# Fitting a minibinder to a bacterial HEAT repeat protein

Let's begin with a tryptophan. It sits in a loop between two helices of our target, a bacterial HEAT repeat domain-containing protein. One of those helices mixes charged and hydrophobic side chains, while the other is rich in alanine. Facing them is a helical minibinder of 83 residues.

Here is the target: MAARLDWQRLCAVLEDLARRDWLHVDAMVAAYRAVVATVHPALLEERLERSSDPRLRRLALEALKRAVRPKEGWSTELRAKLTAYRSDPSPLVAGAAAYVFLPEG

And here is our starting binder: KKKKKSRKIYKRLIEIIKNSKSAPALINAAALMVAAEDLGISARDVVTVIRDVFRKAKENGIPLDDEQNEYLESLLERYKRRA

Every structure and outcome here is computed, and only experiments could confirm them. Each round mutates the best design so far, which we call the reference, and is compared with it.

## Round 1: P24V

Binder P24, in helix 2, rests against target H24. With valine there, the design ranks about the same, and we keep the reference. The valine touches target W22 as well as H24, but the added contact brings no evident advantage.

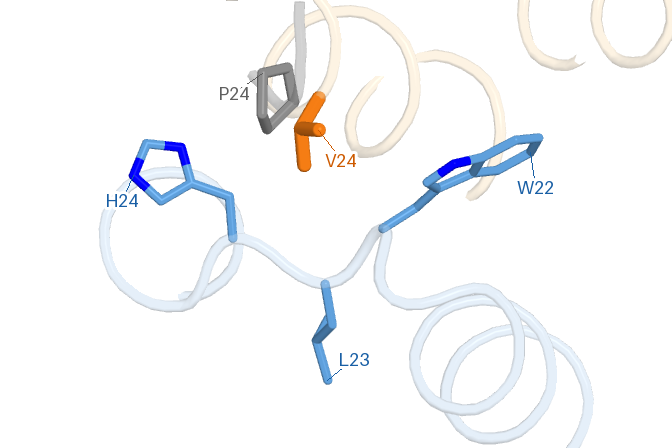
P24V, with the old side chain in gray, the new one in orange, and target W22, L23 and H24 in blue. Throughout, dashed lines are the polar contacts of just the one model drawn; some don't hold up in repeat predictions, and the text doesn't count them.

## Round 2: K5Y+L32K

Binder K5, in helix 1, touches target T38, while L32, in helix 2, lies against target M28 and A31. The pair ranks far worse, and no reliable binding arrangement emerges. Burying a lysine's charge among hydrophobic side chains is a plausible cause, though this round cannot separate the mutations.

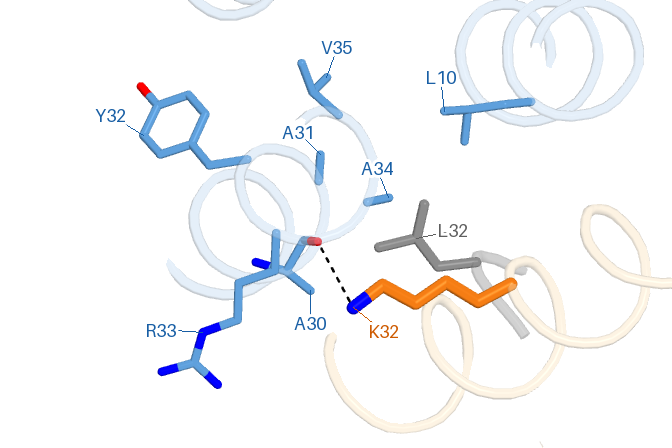
L32K, shown with target L10 and the stretch from A30 to V35.

## Round 3: D38R+E67W

Now we replace two acids. Binder D38, in a loop, forms a salt bridge with target R9 near the negatively charged D6. Binder E67, in helix 4, pairs with target R20 and touches W22. This variant underperforms badly in silico. Its placement is uncertain, so we can only suspect the loss of one or both salt bridges.

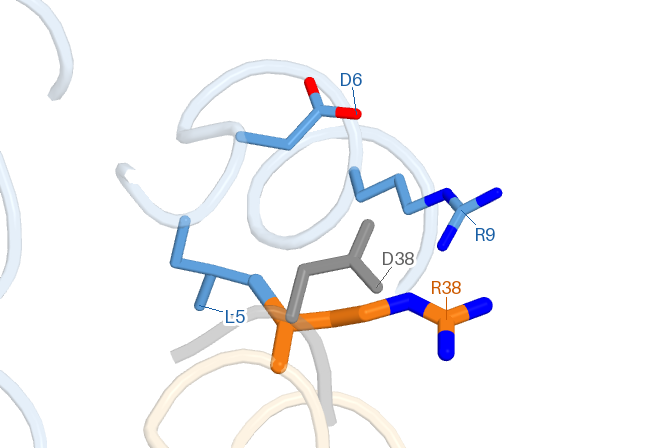
D38R beside target L5, D6 and R9.

## Round 4: A25S+D38S

Binder A25, in helix 2, only grazes target A27, and D38 is the acid that pairs with target R9. Predicted binding is essentially unchanged, so the reference stays. S25 still just brushes target A27, and S38 hydrogen-bonds to target D6. The salt bridge appears dispensable, perhaps because removing the acid also relieves repulsion from D6.

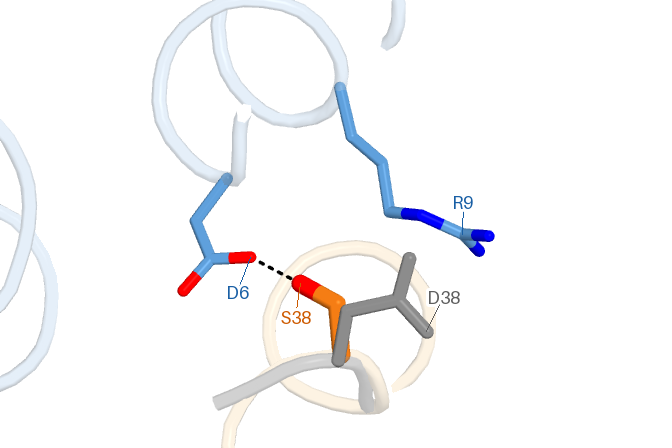
D38S with target D6 and R9.

## Round 5: A35D

Binder A35, in helix 2, nestles against target L10 and V13. With aspartate, the modelled interaction gets weaker. D35 contacts target L5 and R9 instead, forming a salt bridge with the arginine. That pairing apparently cannot repay the loss of a snug hydrophobic fit.

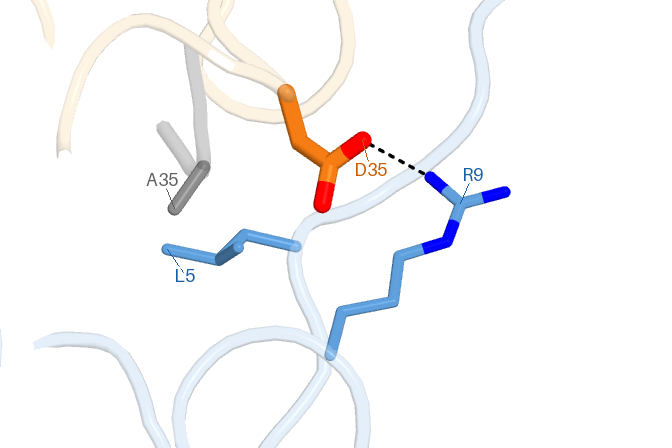
A35D near target L5 and R9, with the old binder superimposed on the new pose.

## Round 6: A31L

One turn back, the binder's A31 touches target L17. Enlarging it to leucine is predicted to diminish binding. The leucine still meets L17, and binder Y71 gains a hydrogen bond to target D16, so the contacts don't explain the decline. There may simply be too little room.

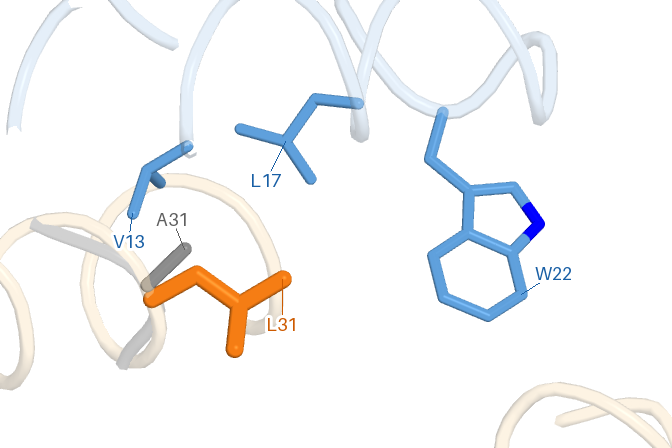
Binder mutation A31L among target V13, L17 and W22.

## Round 7: Y71I

Binder Y71, in helix 4, leans on target R20 and W22. The isoleucine version ranks far worse and cannot be placed on the target with confidence. A flat aromatic ring can lie against arginine and tryptophan in a way that a shorter, branched side chain probably cannot.

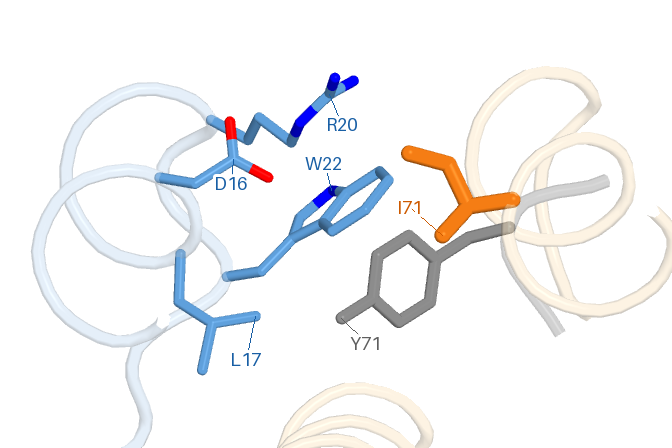
Y71I with target D16, L17, R20 and W22.

## Round 8: L32K

Here the lysine mutation comes alone, replacing the binder leucine that covers target M28 and A31. The modelled interaction gets much weaker, leaving no dependable pose. L32K is therefore enough to account for round 2, most likely because this nonpolar patch offers a charge no partner. K5Y's own effect remains unknown.

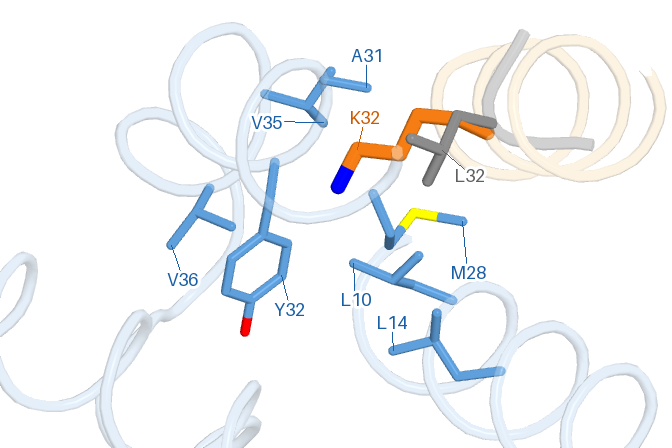
L32K amid target residues including L10, M28, A31, Y32 and V35.

## Round 9: K5R+I9V

Both mutations are in helix 1, where binder K5 meets target T38 and I9 skims A34, V35 and T38. The ranking hardly moves, and neither is kept. R5 preserves the contact with target T38, and V9 settles against V35. Each side chain keeps its chemical character, which may be why so little changes.

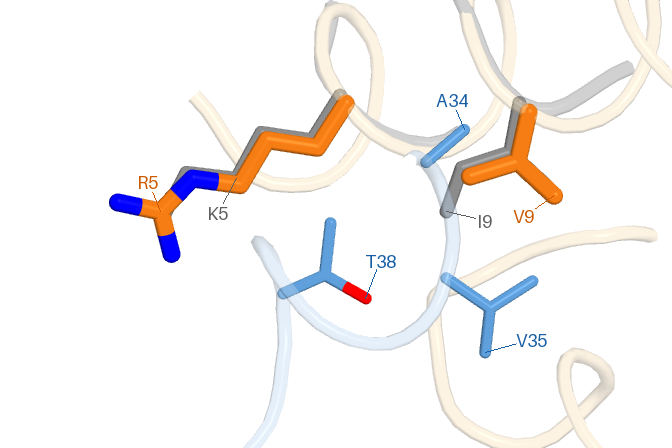
K5R+I9V facing target A34, V35 and T38.

## Round 10: Q68W+Y71W

In helix 4, binder Q68 and Y71 both touch target W22, and Y71 also reaches R20. Two tryptophans here are predicted to diminish binding sharply. We have no trustworthy pose to inspect. The large rings may crowd the target's tryptophan, but either mutation could be responsible.

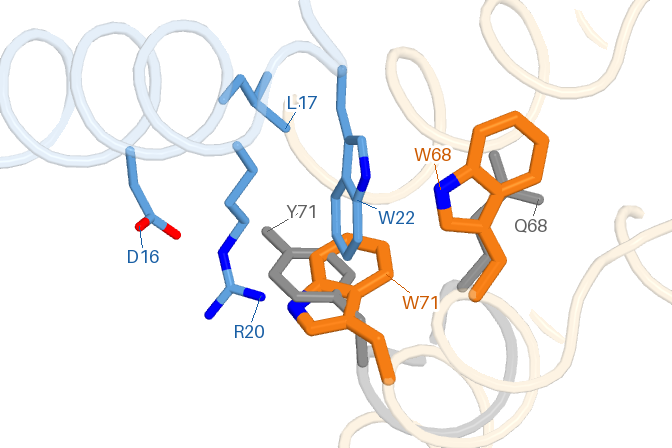
Q68W+Y71W with target D16, L17, R20 and W22.

## Round 11: P24N+D38R

We return to binder P24, against target H24, and D38, paired with target R9. This combination ranks better and becomes the reference. N24 touches both target W22 and H24, while binder A25 gains contact with H24 and N28 with L23. R38 lies against target R9 despite their shared charge. A closer fit along the target loop may explain the gain, though neither mutation can claim it alone.

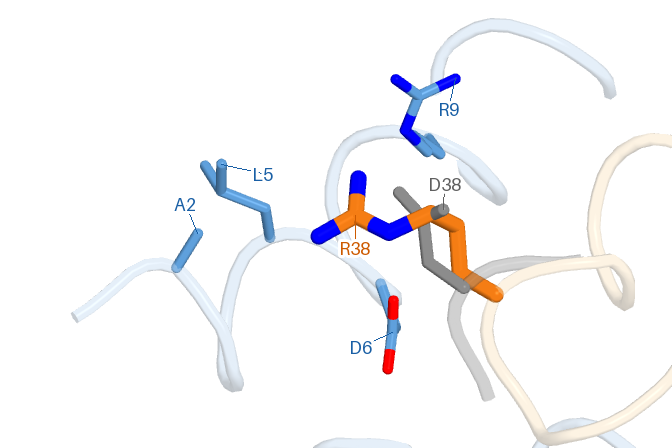
D38R alongside target A2, L5, D6 and R9.

## Round 12: N28Y+R38W

Binder N28, in helix 2, hydrogen-bonds to the backbone of target W22 and H24 and touches L23, H24 and M28. Binder R38 rests on target R9. The variant underperforms heavily in silico.

Y28 contacts target L17 and M28 without those hydrogen bonds, and W38 turns up against target T38 and V39. Binder R12, A25 and L39 lose contacts too. Losing the grip on the loop backbone is a likely cost, but the tryptophan may contribute.

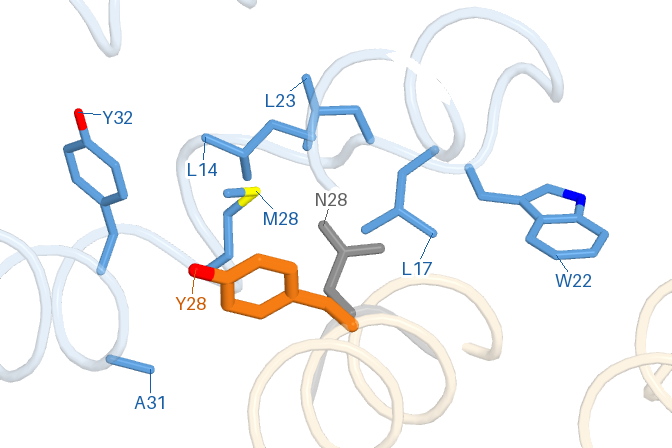
N28Y surrounded by target residues including L17, W22, L23 and M28.

## Round 13: E67W+Y71W

Binder E67 forms its salt bridge with target R20, and both E67 and Y71 touch target W22. Replacing them gives a design that ranks far worse, with no convincing placement. The lost charge, the added bulk or both could be at fault. Y71W also appeared in round 10, but neither round isolates it.

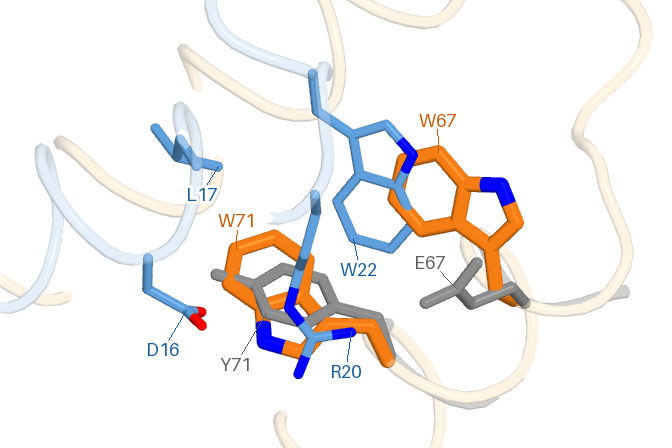
E67W+Y71W near target D16, L17, R20 and W22, with the variant superimposed on the earlier design's pose.

## Round 14: L32F

Binder L32 still sits on target M28 and A31. With phenylalanine, the modelled interaction gets weaker. The ring keeps those partners and adds target L10, Y32 and V35. Binder L39 picks up target V35, while R12 gains A34 but loses its hydrogen bond to the A30 backbone. Perhaps the larger ring nudges the helices out of their fit, despite touching more of the target.

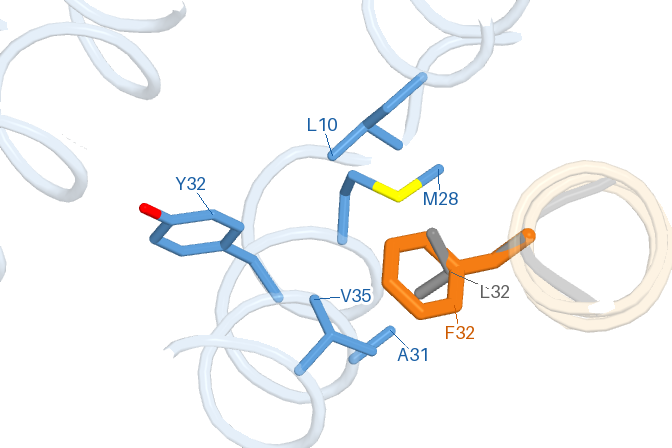
L32F against target L10, M28, A31, Y32 and V35.

## Round 15: N24S+Q68R

Binder N24 contacts target W22 and H24, and Q68 also meets W22. Together, these mutations are predicted to diminish binding. S24 retains only target H24, while R68 stays on W22.

Elsewhere, binder A25 loses target H24, and R12 and I16 lose A30. Binder I9 gains target T38, I16 gains M28, and N28 hydrogen-bonds to Y32. A looser hold on the loop is one reading, and an arginine placed near target R20 could also matter.

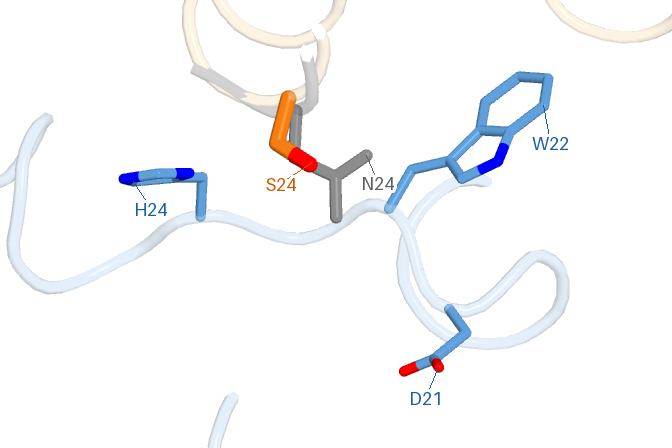
N24S beside target D21, W22 and H24.

## Round 16: E67W

This time we change only binder E67, the partner of target R20 and a neighbor of W22. The design ranks far worse. W67 still touches target W22, but the salt bridge is gone, which suggests that the charge pairing matters greatly. This mutation could also account for rounds 3 and 13.

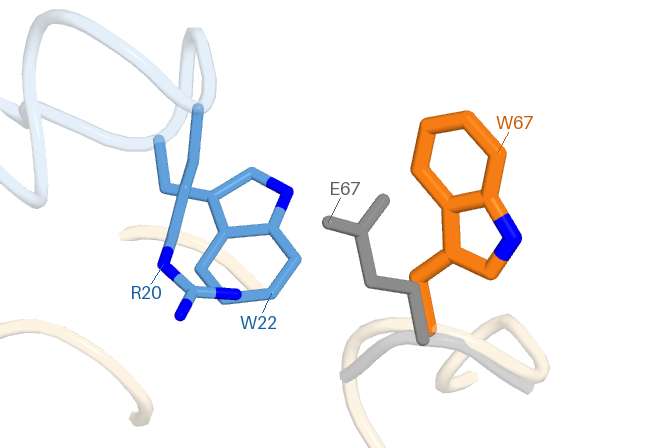
E67W with target R20 and W22.

## Round 17: R12F

Binder R12, in helix 1, hydrogen-bonds to the backbone of target A30 and lies over target A30 and A31. The phenylalanine variant outperforms the reference in silico and replaces it.

F12 covers target A30, A31 and A34. Binder L32 gains target Y32, while I16 gives up target A30 and A31. Alanines make a low, nonpolar surface that probably suits a flat ring better than a flexible, charged chain, even at the price of a hydrogen bond.

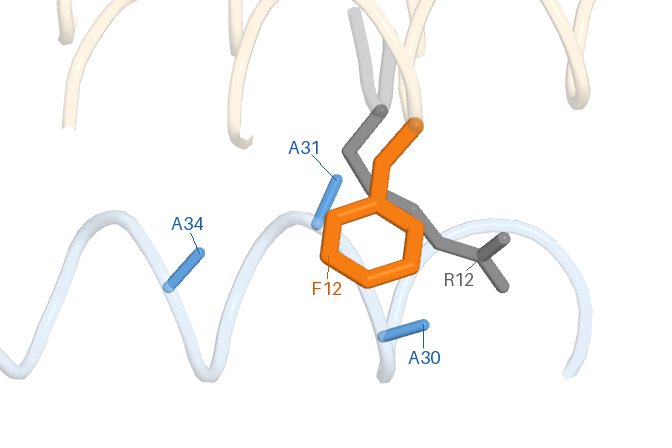
R12F over target A30, A31 and A34.

## What this target wants

The best design overall carries R12F+P24N+D38R. It ranks far better than the start, and its interface is predicted with confidence.

Here is its sequence: KKKKKSRKIYKFLIEIIKNSKSANALINAAALMVAAERLGISARDVVTVIRDVFRKAKENGIPLDDEQNEYLESLLERYKRRA

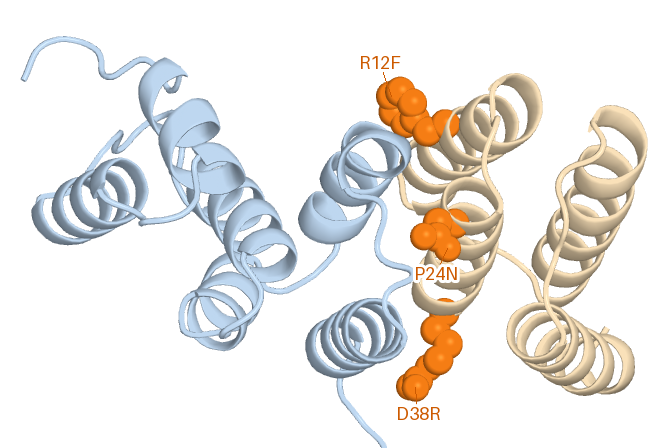
The final complex, with the target in pale blue, the binder in pale orange, and the side chains changed by R12F+P24N+D38R as orange spheres.

So we come back to target W22. The predictions favor surrounding it with binder N24, I27, E67, Q68 and Y71. The clearest preferences are an acid at 67, paired with target R20, and tyrosine over isoleucine at 71. Binder N28 holds the loop backbone and looks worth keeping, although it was only replaced as part of a pair. Every variant with tryptophan at 67, 68 or 71 ranks far worse.

Along the target's helices, the predictions favor nonpolar side chains matched to the available space: alanine at binder positions 31 and 35, leucine at 32, and phenylalanine at 12. Positions 5 and 9 accept conservative mutations, and 38 needs no acid, though its arginine improves the ranking only in a variant that also carries N24. What the predictions tell us to avoid is charge at 32 or 35, extra bulk at 31 or 32, and the loss of the salt bridge beside the target's tryptophan.